Fitting a minibinder to a glyoxalase family protein

The surface in question belongs to a glyoxalase family protein from Limimaricola. Its strands display a tryptophan, a histidine and a tyrosine, while the neighboring loops add a phenylalanine, an arginine and an aspartate. A helical minibinder of 73 residues covers this patch. Every structure and binding outcome here is a computational prediction, with no experimental measurement behind it.

The target sequence, possibly one domain of the full protein: MPVPIFRIFDEALARSFYIDFLGFRVKWEHRFAPGRPLYAEIARGGAVLHLTGHNGDASPGAAAYLPVEGLSAFRDALHAKRNPNARPDIETRPWGDEMIVIDPFSNRLRFCEER

The starting binder: SEEEEVRLKRRFLELVLAIVEPRSARDAREARQLIALLDRGEASGMPLELFMRAGAKYFGVSDRVIEEVRREM

Modelled complex:
Amino acid sequence: MPVPIFRIFDEALARSFYIDFLGFRVKWEHRFAPGRPLYAEIARGGAVLHLTGHNGDASPGAAAYLPVEGLSAFRDALHAKRNPNARPDIETRPWGDEMIVIDPFSNRLRFCEER
Amino acid sequence: SEEEEVRLKRRFLELVLAIVEPRSARDAREARQLIALLDRGEASGMPLELFMRAGAKYFGVSDRVIEEVRREM
């Protein structure tokens, strides 16, 4: 199963967005030395992503298609957190319902509940 | 197994250390610190293949180091 690699530029912003807001869990983290860039694997449900602070590991502004179940409940949970910077919503597509969420680094997560 | 992955990560870092030690005091120190973390059971969960590819890039060593470790698998 492919794992998307997203470029990040601020670890505190990434934690706030992916862990605190979206509800991903950290599976593991890695640095080659203190003060060097973070590389991490995060997961939520069936979705797994890598986040990298390393230059050259990934292009900024990537996108990932993330199949999910319970998209309405997920959206409602995000809305209940009352994030002033994000209130994503569900749009109907021929292949299912989709919620696009954009991180602080212009990466796009396309959460889709397929029909 | 997890123990085998730790052994192979350690072997990779030993080969890296041999290359970087005459070349860069900082890289040698960092490689030794990573070996020490492995020896204390504090290694990250990064999978072996990714660890080696990311490490070879980070330390600026040839993929031959990775191939050497693979022969011991």
């Amino acid at each position: 199963m492919p794992v998307p690699i997203f470029r990040i530029f601020d670890e505190a912003l990434a934690r706030s967005f992916y862990i605190d807001f979206l509800g991903f869990r950290v599976k593991w983290e890695h640095r080659f030395a203190p003060g060097r860039p973070l590389y991490a694997e995060i997961a939520r449900g069936g979705a797994v992503l890598h986040l990298t602070g390393h230059n050259g590991d990934a292009s900024p502004g990537a996108a990932a298609y993330l199949p999910v179940e319970g998209l309405s409940a997920f959206r409602d949970a995000l809305h209940a957190k009352r994030n002033p910077n994000a209130r994503p919503d569900i749009e109907t597509r021929p292949w299912g319902d989709e919620m696009i969420v954009i991180d602080p680094f212009s990466n796009r997560l396309r959460f889709c509940e397929e029909r | 197994s997890e123990e085998e992955e730790v052994r192979l990560k350690r072997r990779f870092l030993e080969l890296v250390l041999a290359i970087v030690e005459p070349r860069s005091a900082r890289d040698a120190r960092e490689a030794r610190q990573l070996i020490a973390l492995l020896d204390r059971g504090e290694a990250s969960g990064m999978p072996l293949e990714l660890f080696m590819r990311a490490g070879a890039k980070y330390f600026g060593v040839s993929d031959r180091v990775i191939e050497e470790v693979r022969r011991e698998m």

The binder's second helix lies against target F32, A33 and R36, the following loop meets target W28, H30 and Y39, and the third helix reaches across these aromatics to target D57. Each mutant is made from the running best and compared with it. Swaps always refer to the binder.

Mutant 1. L34V shortens a second-helix leucine that rests on target F32, and F51Y adds a hydroxyl to the third-helix ring against target H30. The pair is inferior by the score, so the starting design stays. No reliable pose emerges. Valine may fall short of its partner, or the hydroxyl may be awkward to bury.

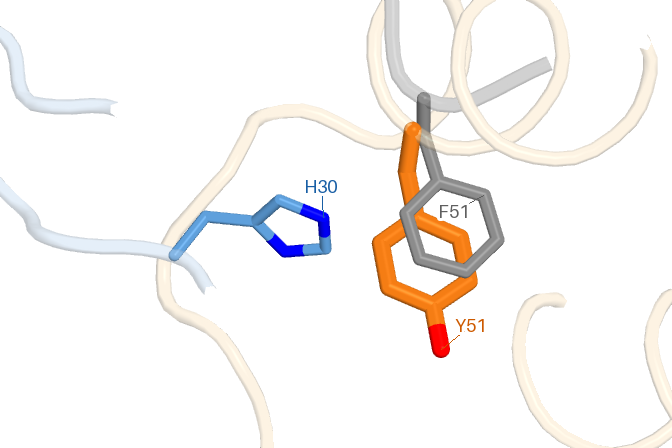
F51Y beside target H30, with the old side chain in gray, the new one in orange and the target in blue. Throughout, dashed lines are the polar contacts of just the one model drawn; the discussion ignores those that don't recur across predictions.

Mutant 2. E30L replaces a second-helix glutamate that touches target A33 and forms a salt bridge with target R36. Y58E replaces a third-helix tyrosine that lies against target F32 and R36 and hydrogen-bonds to the latter. The score is essentially unchanged, and neither swap is kept. Binder L30 still touches A33, while E58 keeps both neighbors and takes over the salt bridge. The binder shifts, losing some loop contacts with target W28 and H30 but gaining others at Y39, F32 and H54. Relocating the acid plausibly compensates for its removal.

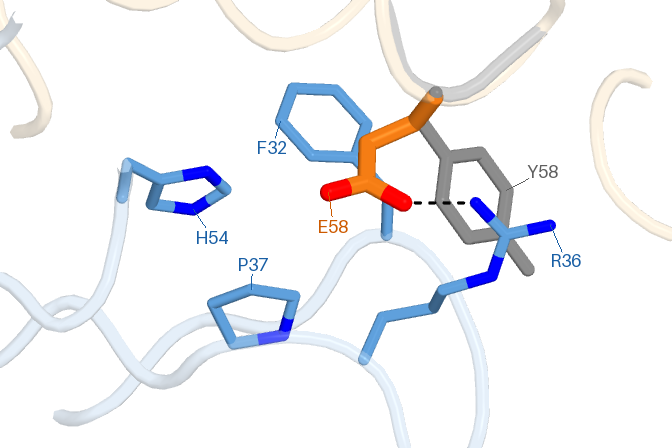
Y58E with target F32, R36, P37 and H54, the old binder overlaid on the new pose.

Mutant 3. L34R puts a charge where leucine meets target F32, G45V enlarges a loop glycine that grazes target W28, and Y58F removes the hydroxyl bonded to target R36. The calculation strongly disfavors the combination, which is dropped. With no dependable placement to inspect, the lost hydrogen bond, a charge in a greasy contact and a branched residue in the loop all remain suspects.

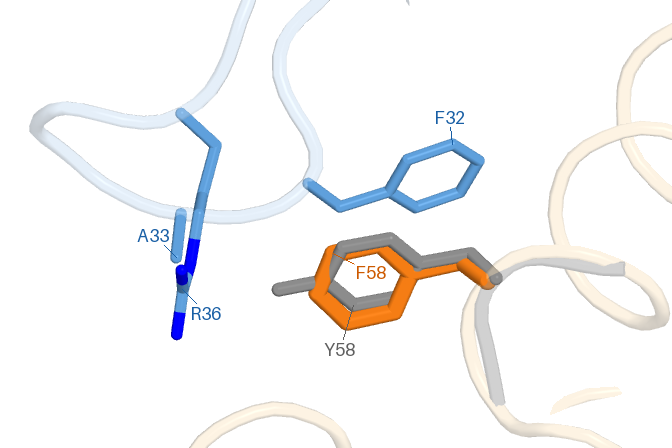
Y58F near target F32, A33 and R36, with the mutant superimposed on the earlier pose.

Mutant 4. E30M removes the acid paired with target R36. P47L replaces the loop proline on target W28, and L50A trims a third-helix leucine touching target W28 and Y39. This mutant is far inferior by the score and is set aside. Its position on the target is uncertain. No replacement acid is supplied this time, and alanine probably leaves a gap over the two rings.

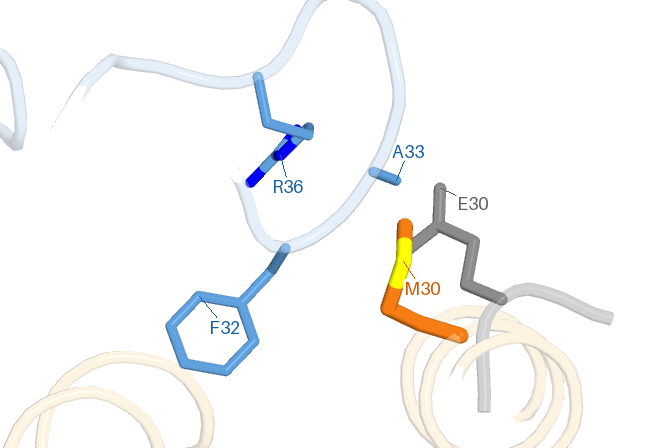
E30M alongside target F32, A33 and R36.

Mutant 5. R26D reverses a second-helix positive charge that sits near target R36, and K57R changes the third-helix lysine paired with target D57. The calculation disfavors them by a wide margin, and both are discarded. The model cannot place the binder with confidence. Charge alone does not explain this, since one swap removes an apparent repulsion and the other preserves a positive charge. Side-chain length or shape may matter.

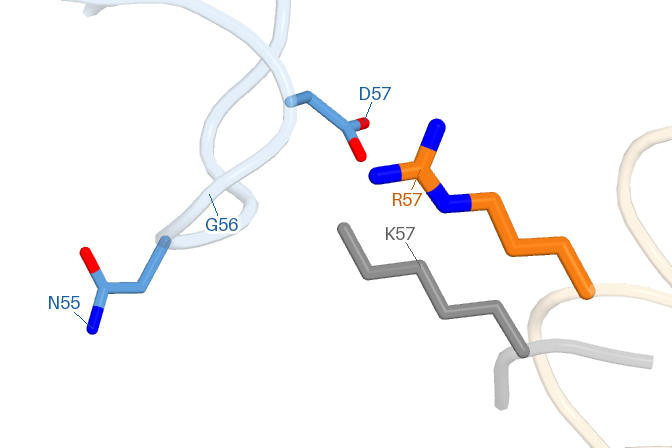
K57R next to target N55, G56 and D57.

Mutant 6. R26Y and E30Y put tyrosines in place of the arginine near target R36 and the glutamate that pairs with it and touches target A33. The result is much inferior by the score, leaving the starting design in place. No convincing complex forms in the model. The acid is gone, and two rings a helical turn apart may crowd the target loop.

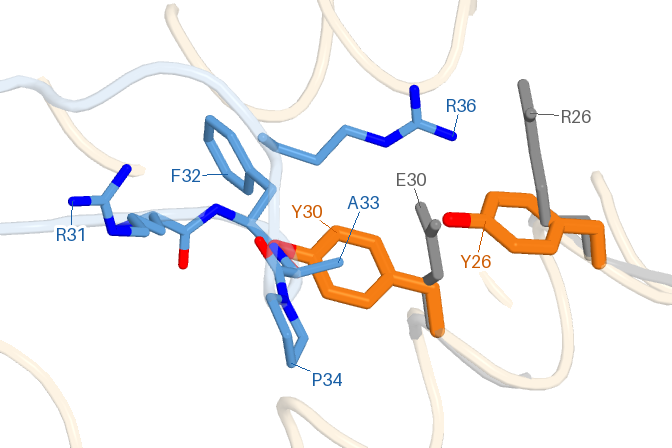
E30Y and R26Y near target R31, F32, A33, P34 and R36, with the mutant overlaid on the earlier pose.

Mutant 7. G45K gives a long side chain to the loop glycine that skims target W28, and A54Q extends a third-helix alanine touching target F32. The calculation strongly favors this mutant, and it becomes the running best. Binder K45 now lies against W28. Binder Q54 keeps the F32 contact, reaches target Y39 and hydrogen-bonds to target D57. Both appear to fill unused space, lysine by offering its hydrocarbon stem to a ring and glutamine by bringing an amide to an acid. Their separate contributions are unknown.

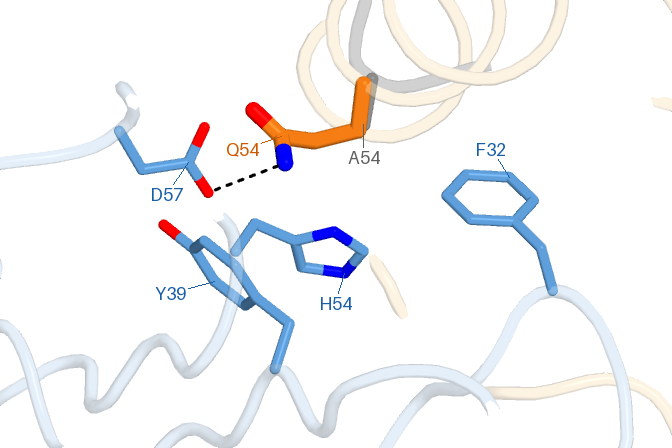
A54Q among target F32, Y39, H54 and D57.

Mutant 8. R26F replaces the arginine beside target R36, and P47F replaces the proline on target W28. By the score, the pair is far inferior to the new running best and goes no further. The predicted arrangement is unreliable. Although phenylalanine can stack on tryptophan, it lacks the backbone constraint of proline, which may help shape this loop. The loss of binder R26 could also be responsible.

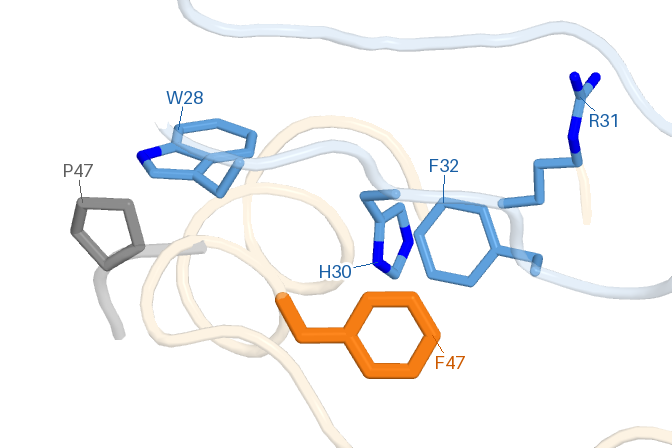
P47F with target W28, H30, R31 and F32, the mutant superimposed on the earlier pose.

Mutant 9. R26L puts leucine near target R36 in place of arginine, while Q54H replaces the glutamine touching target F32, Y39 and D57. The calculation heavily disfavors the mutant, so neither swap carries forward. There is no trustworthy pose. A rigid histidine ring may be unable to follow the glutamine's path to the aspartate, though the accompanying swap clouds that reading.

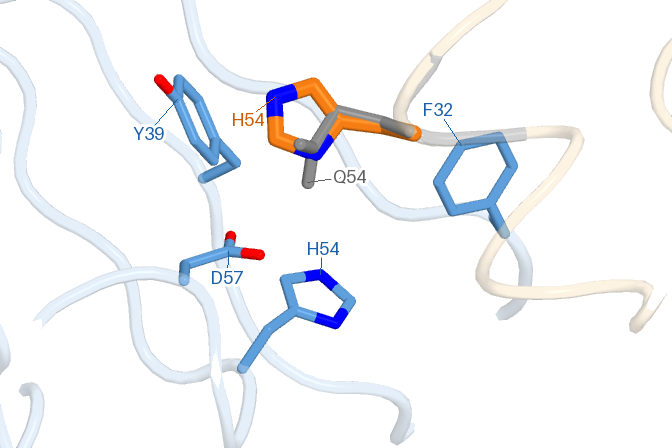
Q54H near target F32, Y39, H54 and D57, with the mutant laid over the earlier pose.

Mutant 10. Q33N and L37Q alter the second helix, and E72L alters the fourth. None of the original residues makes steady contact with the target. The calculation has no real preference, and the running best stands. The replacements also stay clear of the target, which probably explains why they are tolerated.

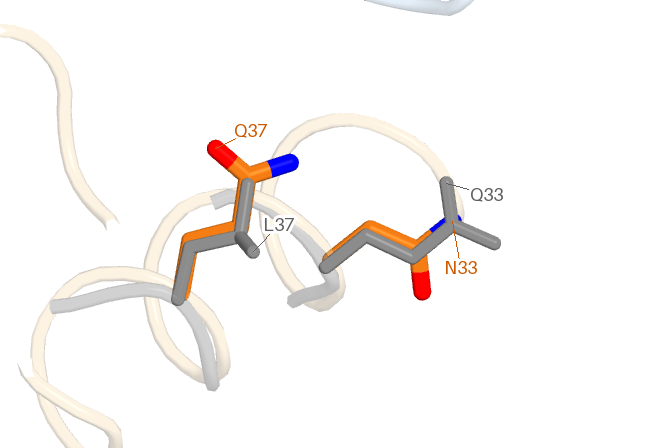
Q33N and L37Q, with no target residue close enough to draw.

Mutant 11. A31V enlarges a second-helix alanine and D63N neutralizes a fourth-helix aspartate, both without lasting target contacts. The mutant is about level by the score and is not adopted. Neither new side chain engages the target. Binder F59 settles against target F32, but that extra contact brings no evident benefit.

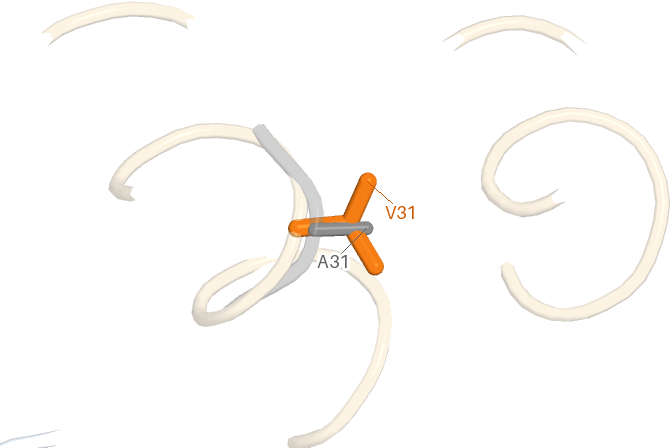
A31V, with no target residue within drawing range.

Mutant 12. S44T adds a methyl to the loop serine that hydrogen-bonds to target H30. M46Q changes the loop methionine spanning target W28, H30 and Y39, and Q54M replaces the amide bonded to target D57. The trio is markedly inferior by the score and is dropped. No pose can be assigned with confidence. Exchanging methionine and glutamine plausibly mismatches both sites, putting a polar group among rings and a nonpolar one beside an acid.

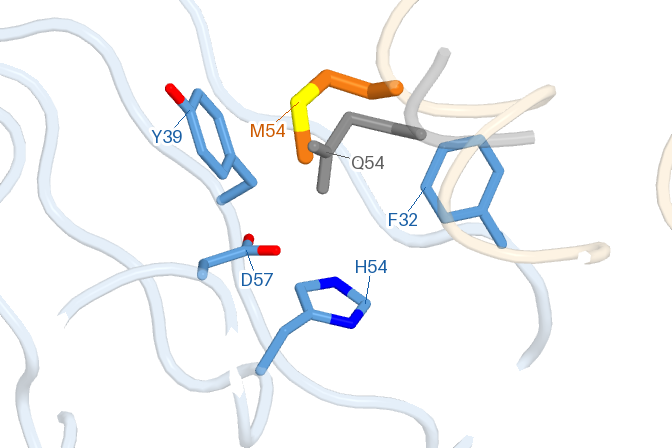
Q54M surrounded by target F32, Y39, H54 and D57.

Mutant 13. E4R in the first helix, E42Q in the loop and D63N in the fourth helix replace three acids, none in steady contact with the target. This mutant is superior by the score, and all three swaps enter the running best. The new residues make no steady target contacts either, so the interface does not explain the gain. The binder's more positive charge might act at long range or affect its own fold.

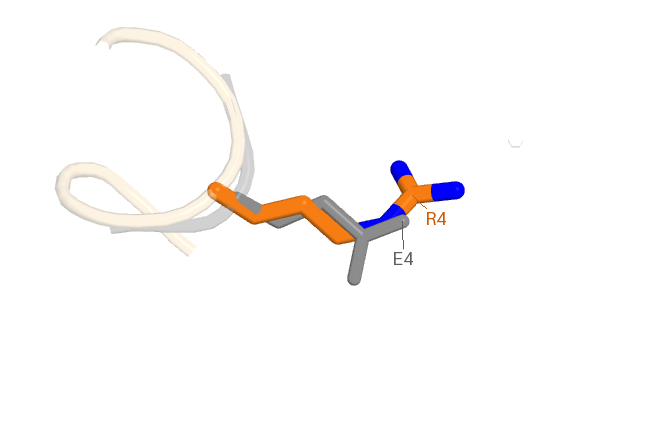
E4R, with no target residue near enough to show.

Mutant 14. M46Q replaces the methionine on target W28, H30 and Y39, F51Y modifies the ring on target H30, and F59I changes a third-helix residue that brushes target F32. The calculation sharply disfavors the set, and it is not kept. In a shifted pose, binder Q46 retains only Y39, Y51 moves to F32, and I59 has no steady partner. Binder E30 loses target A33 and its salt bridge to R36. New contacts appear with target Y39, H54 and D57, but apparently cannot make up for the lost hold on W28, H30 and R36.

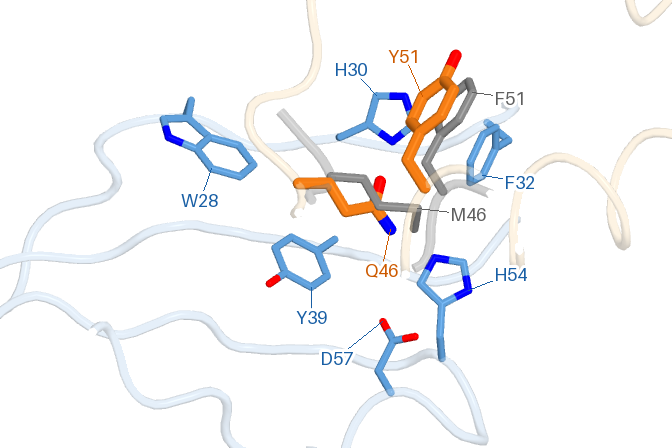
M46Q and F51Y with target W28, H30, F32, Y39, H54 and D57, the old binder overlaid on the new pose.

Mutant 15. L34Q makes the leucine on target F32 polar, and Q54H again replaces the glutamine touching target F32, Y39 and D57. The score rates this mutant far inferior, and the running best holds. Binder Q34 stays on F32 and hydrogen-bonds to the backbone of target R31 and F32, while binder F59 also meets F32. The new histidine touches target F32 and H54 but loses Y39 and the bond to D57. Those losses may outweigh the added hydrogen bonds.

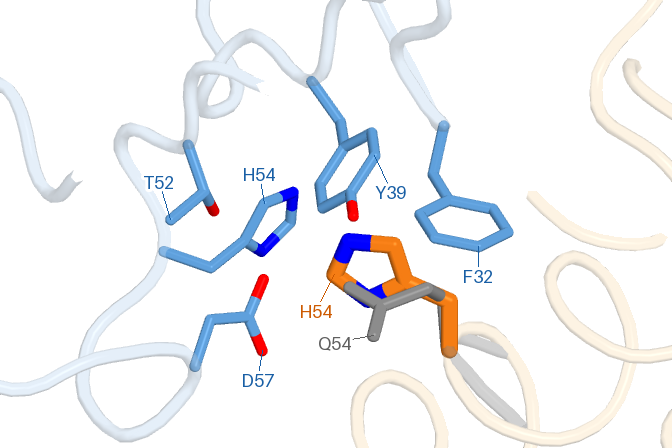
Q54H beside target F32, Y39, T52, H54 and D57.

Mutant 16. F51P replaces the ring against target H30, and F59L replaces the one at the edge of target F32. The pair is strongly disfavored by the calculation and left behind. The binder's placement is doubtful. Proline is the likelier cause, since it removes an aromatic contact and a backbone hydrogen-bond donor within the third helix.

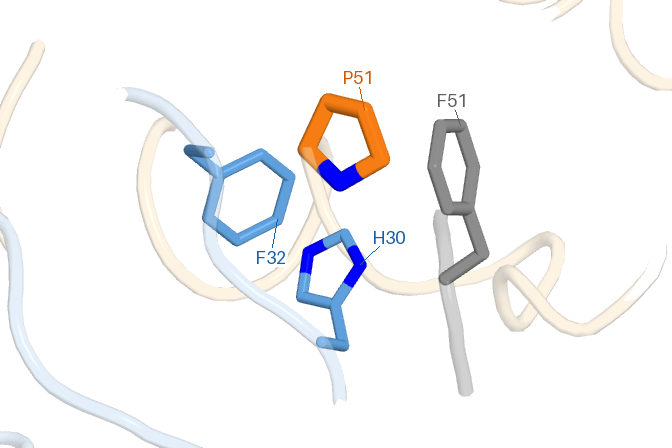
F51P near target H30 and F32, with the mutant superimposed on the earlier pose.

Mutant 17. S44A and F51A trim two side chains that touch target H30. K57L replaces the lysine that pairs with target D57 and, in the running best, also hydrogen-bonds to the backbone of target N55. This combination is far inferior by the score and is discarded. The model finds no secure pose, probably because the swaps strip interactions from two parts of the site at once.

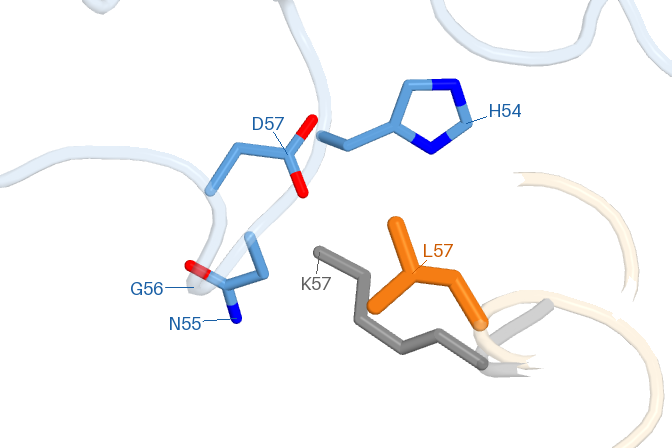
K57L with target H54, N55, G56 and D57, the mutant overlaid on the earlier pose.

Mutant 18. S44Y puts a large ring in place of the serine bonded to target H30, and Q54D substitutes an acid for the glutamine bonded to target D57. The calculation disfavors them heavily, and neither is retained. Again the docking is uncertain. Tyrosine may not fit the serine's space, while the shorter aspartate would bring negative charge toward the target's own.

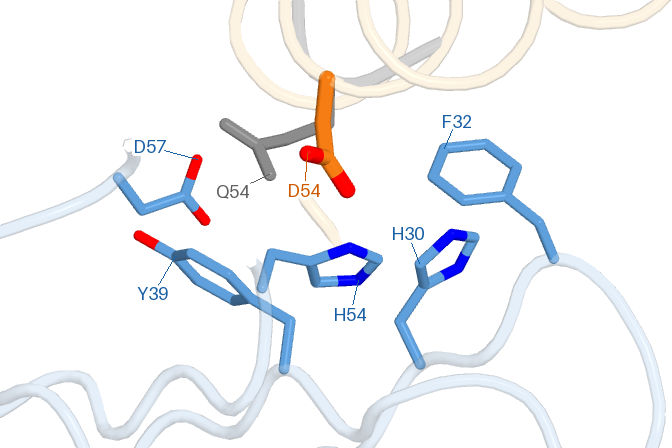
Q54D near target H30, F32, Y39, H54 and D57, with the mutant laid over the earlier pose.

Mutant 19. R26M replaces the arginine, which in the running best rests against target R36 despite their like charges. K57P replaces the lysine that engages target N55 and D57. The mutant is much inferior by the score and is not carried forward. Binder M26 only grazes R36, and P57 makes no steady target contact. Lost packing, lost polar bonds and a proline inside the helix could all contribute.

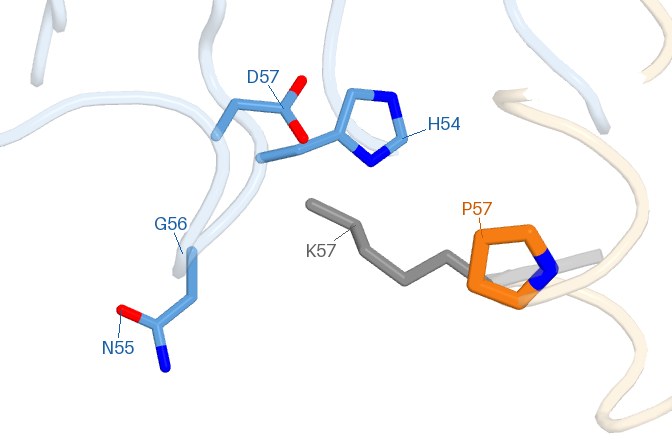
K57P alongside target H54, N55, G56 and D57.

The overall best is mutant 13, which carries E4R, E42Q, G45K, A54Q and D63N. The calculation favors it strongly over the start, and its interface is predicted with confidence.

The final sequence: SEEREVRLKRRFLELVLAIVEPRSARDAREARQLIALLDRGQASKMPLELFMRQGAKYFGVSNRVIEEVRREM

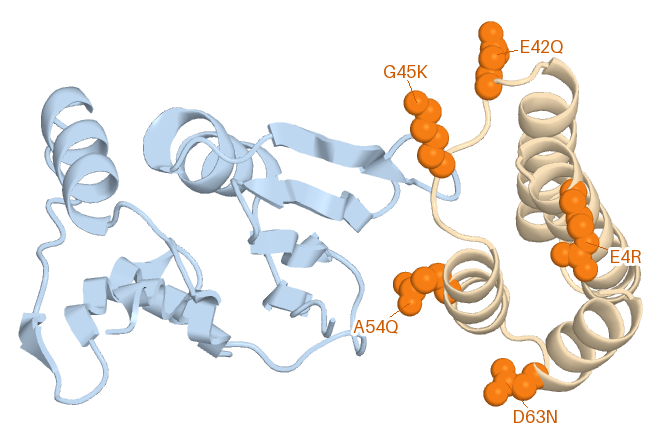
The final complex, with the target in pale blue, the binder in pale orange and side chains that differ from the start as orange spheres.

What does this target want from a binder? Because the swaps came in groups, preferences at single positions are inferences. The predictions favor covering target W28, H30 and Y39 with hydrocarbon-rich side chains, supplied here by binder M46, P47, L50, F51 and the stem of K45. Small, polar binder S44 adds a hydrogen bond to H30. Target F32 is covered by binder L34, Q54 and Y58.

Around those rings, the predictions favor well-placed polar partners. At binder position 54, glutamine both reaches target Y39 and bonds to target D57, and every mutant with histidine, methionine or aspartate there is disfavored. Binder K57 supplies a positive charge for the same aspartate. Target R36 appears to want an acid, provided by binder E30 or, in a shifted pose with similar results, by E58. Away from the interface, one set of three acid replacements is favored for reasons the contacts do not reveal.

The predictions argue against shrinking or adding polarity to the hydrophobic contacts, putting proline in the third helix, or crowding positions 44 and 47 with rings. They also caution against removing binder R26 merely because it sits near another arginine, since every mutant that replaces it is strongly disfavored, though none changes it alone.